Researcher: The target is the archaeal protein ACR, and the starting design is a 64-residue minibinder. How does it sit?

Target: MNFYFFCKKKRINISVKRVSELGKVSGLMFRGKNTENLLFSFDKPTNIAIHSWFVFFPFLVVWLDSNQKIIEYGVVKPFTGVVRPSKPFKNLVEIPLNLRNRRVVKTIVGKKA

Starting design: NEEIEKLYKSIIELVKKKLGDKFAKEAEMFYRFIERQFKGRDDQIKAFRIFQFQVEAFIKKLNQ

Predicted starting complex, target first:
Amino acid sequence: MNFYFFCKKKRINISVKRVSELGKVSGLMFRGKNTENLLFSFDKPTNIAIHSWFVFFPFLVVWLDSNQKIIEYGVVKPFTGVVRPSKPFKNLVEIPLNLRNRRVVKTIVGKKA
Amino acid sequence: NEEIEKLYKSIIELVKKKLGDKFAKEAEMFYRFIERQFKGRDDQIKAFRIFQFQVEAFIKKLNQ
């Protein structure tokens, strides 16, 4: 599905798969790096953690508020364990660091990369 | 509780035997994460059964 969010004033559109409640357990576990981007959606702001156990590639996590604006982002390495944002979020996306996602990752993370 | 314990022990032993001690330790940490993240016993069992299926599929893929 198409999903949009805002990085500062720029609208970003990415293709995502919305995960089921059980899909929220697995996330990117046991997938190849060229798998789809994942969308985790919640009815109300939450502090639920993500993890990278049995994730074999780095990915960008982007936490979003109810207005589709970035609260926080970070690169998560394989087997880093539990990751939480500094404040509640409404949606998050997990974006594998791969060739397909190169431009969107550069837009969010910037030139340092 | 007893079903969760049996499932946990089965999964950890499988990972240890097929993937080694390092992955077994990571699986144990994932188990602890599931315990903290999901409050309901039914949801925990479902999560562990999904994990077991994924582990078995991963091991089968490695043997190809």

Modeller: The binder's second helix lays F23, F30 and F33 along the target's loops, around H51, W53, F54 and F79. Its third helix meets the target's L22, V25, S26 and F30. All structures and binding effects here are computed judgements from predicted interfaces, not measurements.

Researcher: Take the binder substitutions F33→Y + Q54→Y. F33 touches the target's A49, H51, W53 and V82, while Q54 hydrogen-bonds to its S26 and touches its F30.

Modeller: Predicted binding is much weaker. Y33 adds a hydrogen bond to the target's A49 backbone, but Y54 loses the one to S26. The larger side chains may fit poorly, though either could be responsible.

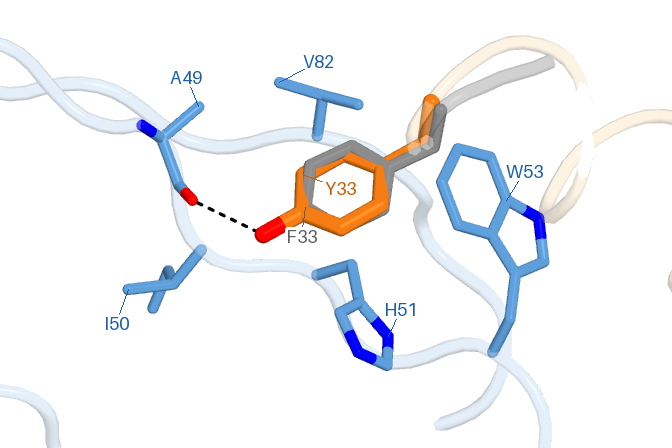
F33→Y beside the target's A49, H51, W53 and V82, with the old side chain gray, the new one orange and target residues blue. These views use one predicted model apiece and draw its polar contacts as dashes; the text follows the consensus of the predictions, so the two can differ.

Researcher: What about F23→Y + F30→S? The binder's F23 meets the target's F54, F56 and F79, and its F30 meets the target's M29, H51 and W53.

Modeller: That is a large predicted loss, and the binder cannot be placed reliably. Serine removes a central ring, probably leaving a nonpolar surface uncovered.

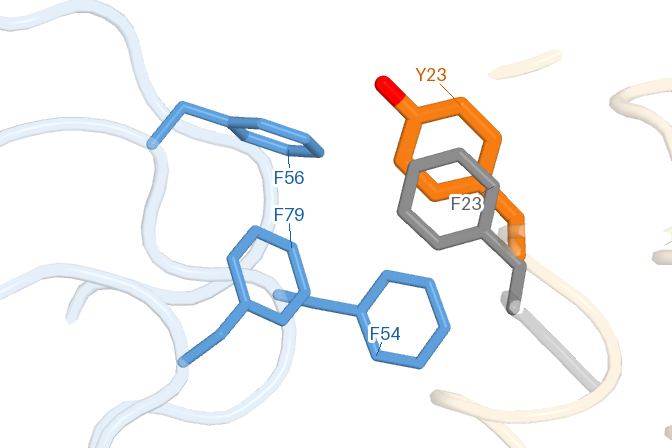
F23→Y with the target's F54, F56 and F79.

Researcher: And A47→E + I50→V, where the original residues touch the target's V25 and L22, respectively?

Modeller: The calculation strongly disfavors it. Both contacts survive, so they explain little. Glutamate may pay for bringing a charge against a nonpolar side chain.

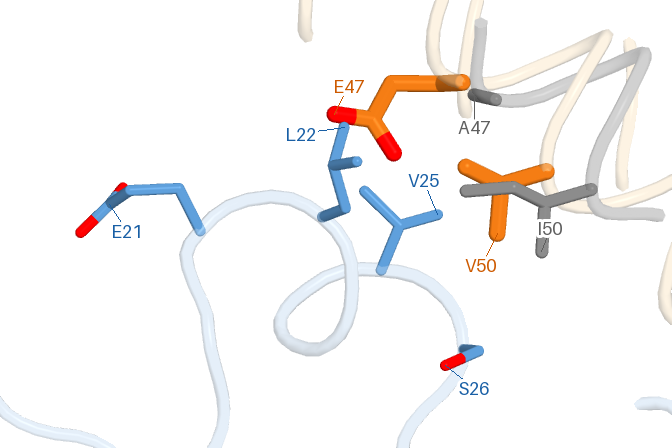
A47→E + I50→V near the target's E21, L22, V25 and S26.

Researcher: In M29→V + F33→S, the binder's M29 starts against the target's W53, and F33 along its A49, H51, W53 and V82.

Modeller: This mutant is far less likely to bind, by the model, and its position is uncertain. Both side chains shrink, plausibly removing too much cover around the target's W53.

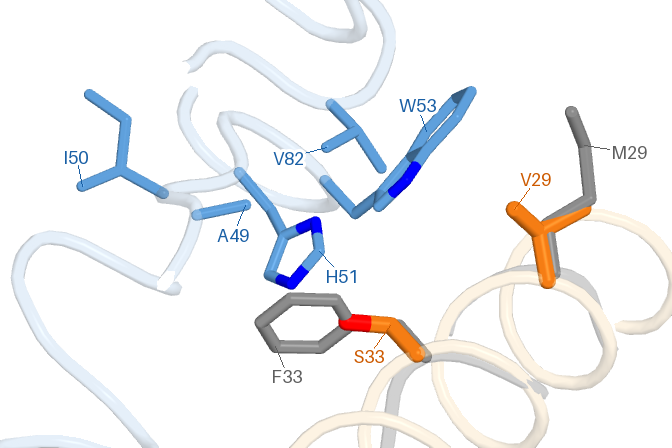
M29→V + F33→S by the target's A49, H51, W53 and V82.

Researcher: How about E26→M + M29→V? Both original residues touch the target's W53. E26 also hydrogen-bonds to it and reaches F54 and F79.

Modeller: The modelled interface deteriorates sharply. V29 still touches the target's W53, but the binder's M26 and F33 do not. Valine, short and branched near the backbone, may suit this helix poorly, but its effect is not isolated.

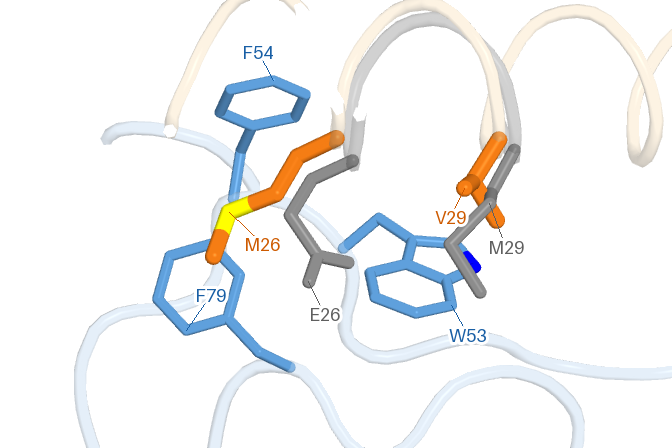
E26→M + M29→V with the target's W53, F54 and F79.

Researcher: Consider E26→A + I50→Q, replacing that same glutamate and the isoleucine against the target's L22.

Modeller: This is a predicted gain, and the mutant becomes the running best. A26 keeps the target's F54 and F79 but gives up W53. Q50 still touches L22 and hydrogen-bonds to the target's S26, as the binder's Q54 formerly did. Removing a charge beside aromatic rings may help, as may the new polar contact.

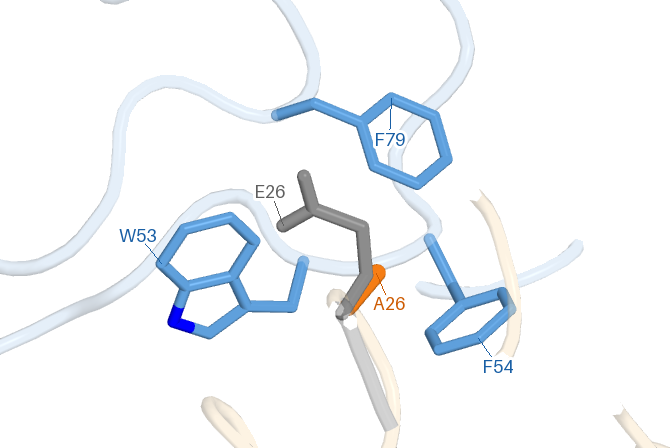
E26→A next to the target's W53, F54 and F79.

Researcher: From that design, what does Q50→H + F51→A do? Q50 meets the target's L22 and S26, and F51 its M29, F30 and F54.

Modeller: Predicted binding is weaker. H50 hydrogen-bonds to the target's S26 and L22 backbone and reaches V25, but A51 has no lasting contact. Losing the ring probably outweighs those additions.

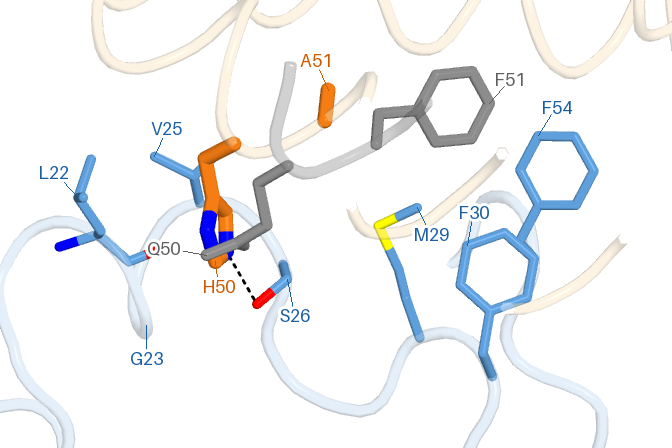
Q50→H + F51→A amid the target's L22, V25, S26, M29, F30 and F54.

Researcher: Now F30→R + Q50→E. The binder's F30 lies against the target's V25, M29, H51 and W53, and Q50 against its L22 and S26.

Modeller: The predicted loss is large, with no dependable placement. Both substitutions introduce charge, and burying arginine in the ring's largely nonpolar site would probably be costly.

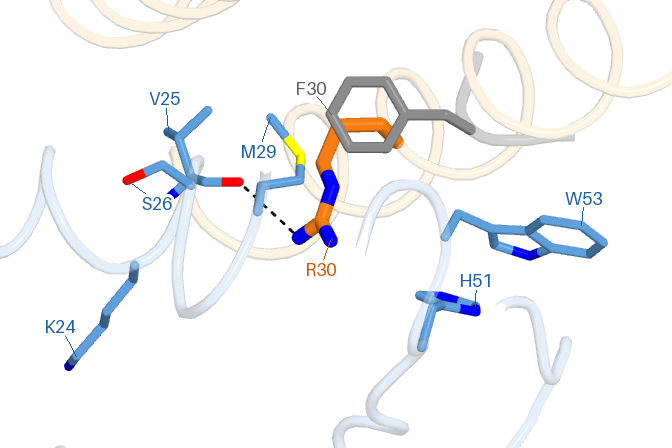
F30→R surrounded by the target's V25, M29, H51 and W53.

Researcher: What of F51→L + Q54→R? Both original residues touch the target's F30, and F51 also reaches its M29 and F54.

Modeller: The calculation disfavors it. L51 keeps the target's F30 and F54 but loses M29, while R54 stays against F30. As with alanine, position 51 may be underfilled, although the arginine could contribute.

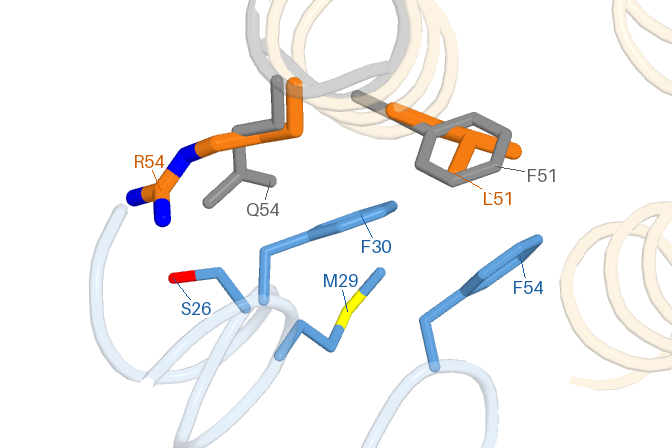
F51→L + Q54→R facing the target's S26, M29, F30 and F54.

Researcher: And Q37→R + Q54→M? Q37 touches the target's I48 and hydrogen-bonds to its A49 backbone, while Q54 rests on the target's F30.

Modeller: Predicted binding is essentially unchanged, so the running best stays. R37 keeps the target's I48 without the hydrogen bond, and M54 touches S26 as well as F30. That bond may be dispensable, or methionine may compensate.

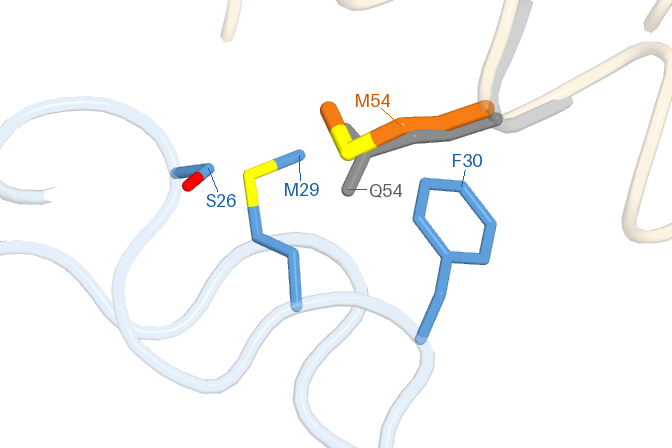
Q54→M alongside the target's S26, M29 and F30.

Researcher: Take F23→Y + K46→P. F23 sits among the target's F54, F56 and F79, and K46 only grazes its L22.

Modeller: The calculation finds little difference. Y23 keeps the aromatic contacts, and P46 touches the target's L22 while Q50 loses it. Tyrosine seems tolerated, which points to F30→S in the earlier pairing, though the background differed.

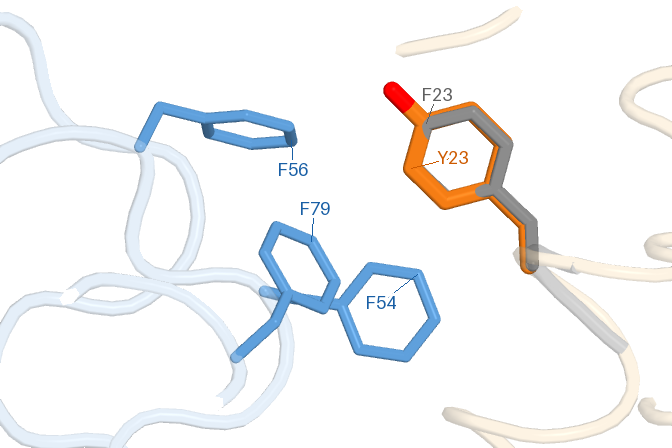
F23→Y among the target's F54, F56 and F79.

Researcher: What about F23→M + Q54→M, replacing that same ring and the glutamine on the target's F30?

Modeller: It is about as likely to bind, by the model. M23 keeps the target's F54 and F79 but loses F56, while M54 spreads over its S26, M29 and F30. A flexible nonpolar chain can apparently replace the ring in this pairing.

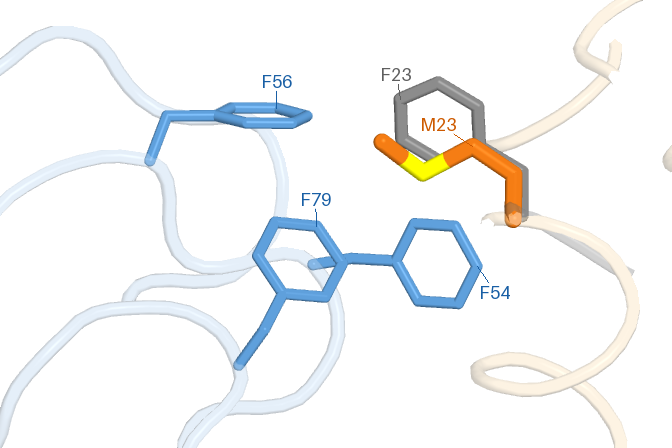
F23→M against the target's F54, F56 and F79.

Researcher: Then F23→R + V55→H? F23 occupies the target's aromatic cluster, and V55 touches the target's F30.

Modeller: Predicted binding is far weaker, and the binder's location is unresolved. Both substitutions put polar groups against phenylalanines, probably shedding water for little return.

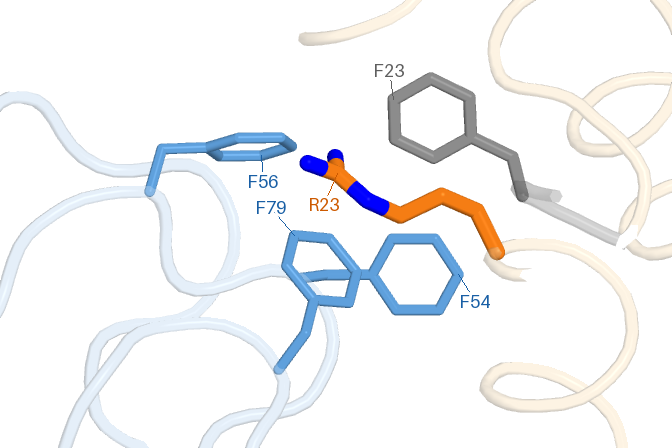
F23→R at the target's F54, F56 and F79.

Researcher: How does F30→H + Q37→P fare? The binder's F30 covers the target's V25, M29, H51 and W53, and Q37 meets its I48 and A49 backbone.

Modeller: The modelled interface deteriorates badly. H30 touches the target's M29 and hydrogen-bonds to H51, but loses V25 and W53. P37 makes no persistent contact. A smaller polar ring probably covers the site poorly, and proline may distort the helix.

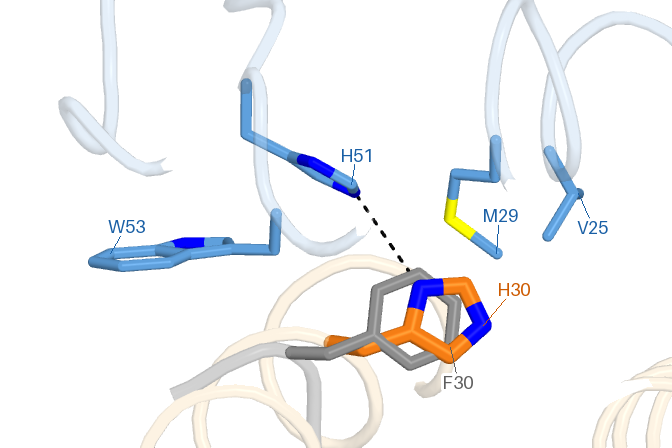
F30→H near the target's V25, M29, H51 and W53.

Researcher: Consider F38→Y + D43→T. F38, in a binder loop, touches the target's V25, while D43, in the third helix, has no regular partner on the target.

Modeller: The modelled interface improves, making this the running best. Y38 still touches the target's V25 and T43 remains out of contact, so the contacts do not explain the gain. Neither substitution can be credited alone.

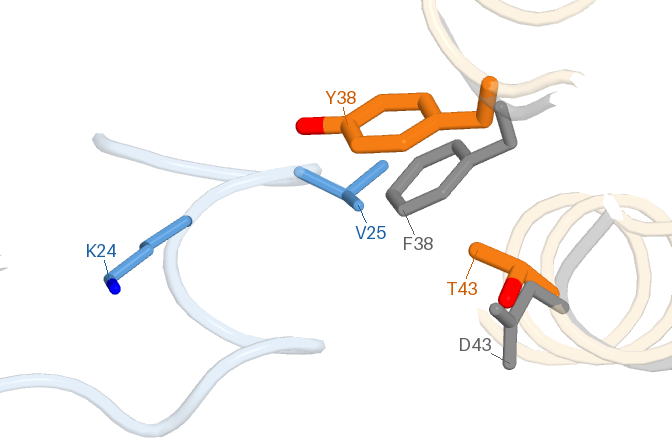
F38→Y + D43→T with the target's K24 and V25.

Researcher: On that background, what about F23→L + A27→I? Both original residues touch the target's F54, and F23 also meets F56 and F79.

Modeller: The result is a large predicted loss, despite hydrogen bonds from the binder's Q50 and Q54 to the target's S26. L23 loses the target's F56, but so did the tolerated methionine. I27 may crowd the target's F54, or leucine's shape may fit poorly.

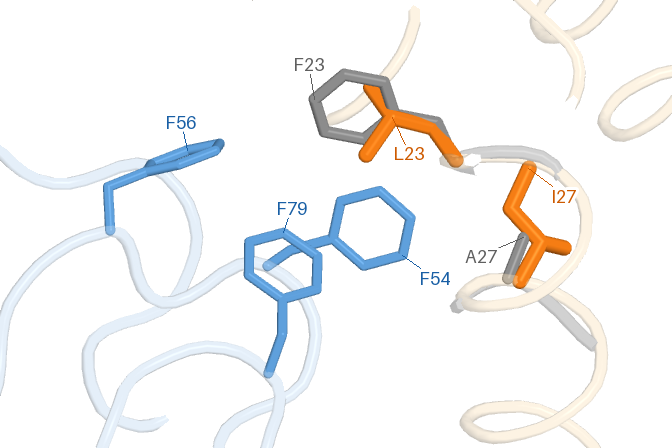
F23→L + A27→I beside the target's F54, F56 and F79.

Researcher: And A47→M + F58→Y? A47 only brushes the target's L22 and V25, while F58 lies against its F30 and F56.

Modeller: Predicted binding holds level. M47 touches the target's V25 and Y58 keeps the ring's contacts, although the binder's V55 loses the target's F30. Both positions seem to have some spare room.

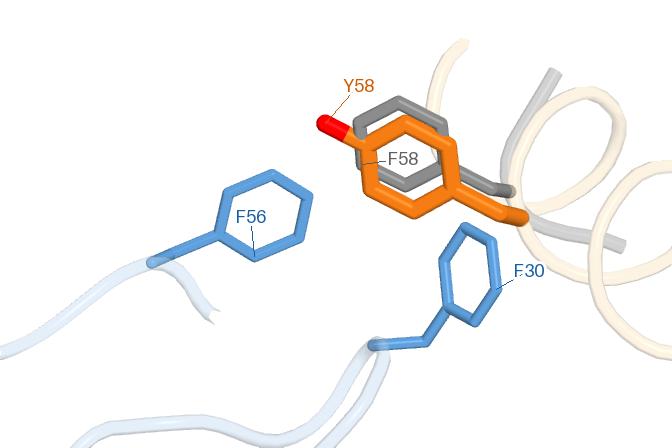
F58→Y with the target's F30 and F56.

Researcher: What about A47→M + R49→K, changing that same alanine and an arginine with no sustained target contact?

Modeller: The calculation shows no real preference. M47 again reaches the target's V25, and K49 keeps the positive charge without engaging the target. Extra contact at position 47 appears to add little.

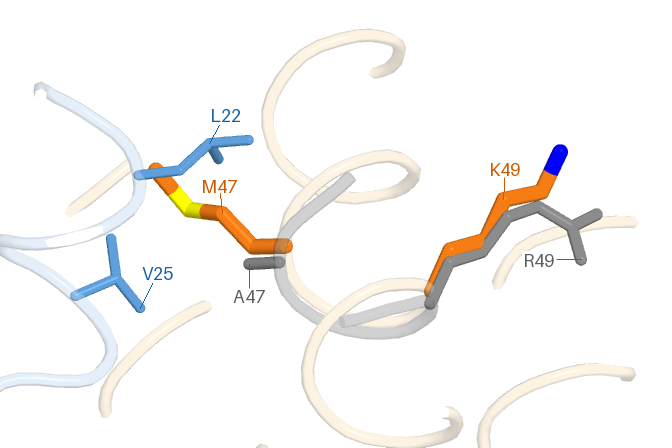
A47→M + R49→K shown with the target's L22 and V25.

Researcher: Take M29→I + Q37→I. The binder's M29 touches the target's W53, and Q37 meets its I48 and A49, hydrogen-bonding to the A49 backbone.

Modeller: The calculation heavily disfavors it. I29 keeps the target's W53, while I37 retains only I48. Arginine lost the same hydrogen bond without a net cost, so branching at either helical position may matter more.

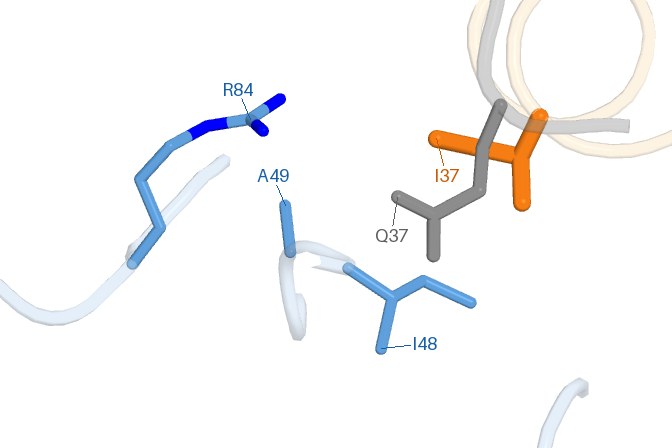
Q37→I by the target's I48, A49 and R84.

Researcher: Which design is best overall?

Modeller: The one carrying E26→A + I50→Q + F38→Y + D43→T. Its predicted binding is much stronger than the starting design's, and its interface is confidently modelled. Here Q50 hydrogen-bonds to the target's L22 backbone rather than S26.

Final design: NEEIEKLYKSIIELVKKKLGDKFAKAAEMFYRFIERQYKGRDTQIKAFRQFQFQVEAFIKKLNQ

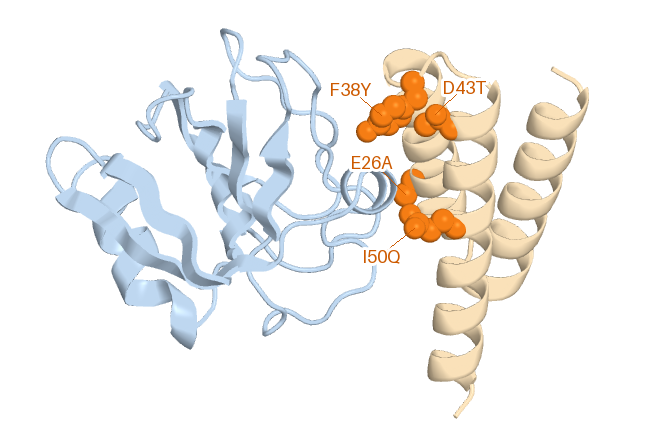
The whole final complex, with the target pale blue, the binder pale orange and side chains that differ from the start as orange spheres.

Researcher: What does this target want from a binder?

Modeller: The predictions favor an aromatic core: the binder's F30 against the target's V25, M29, H51 and W53, its F33 along the target's A49 to H51 and V82, and its F51 against the target's M29, F30 and F54. Binder position 23 accepts phenylalanine, tyrosine or methionine, and position 58 accepts phenylalanine or tyrosine.

Around that core, they favor alanine at binder positions 26 and 27, methionine at 29, glutamine at 50, and tyrosine at 38 together with threonine at 43. Position 37 takes glutamine or arginine, and 54 glutamine or methionine.

They argue against shrinking the core rings, putting charge on nonpolar patches, and placing valine or isoleucine at binder position 29 or isoleucine at 27 or 37. Since the substitutions come in pairs, these preferences for individual positions remain inferences.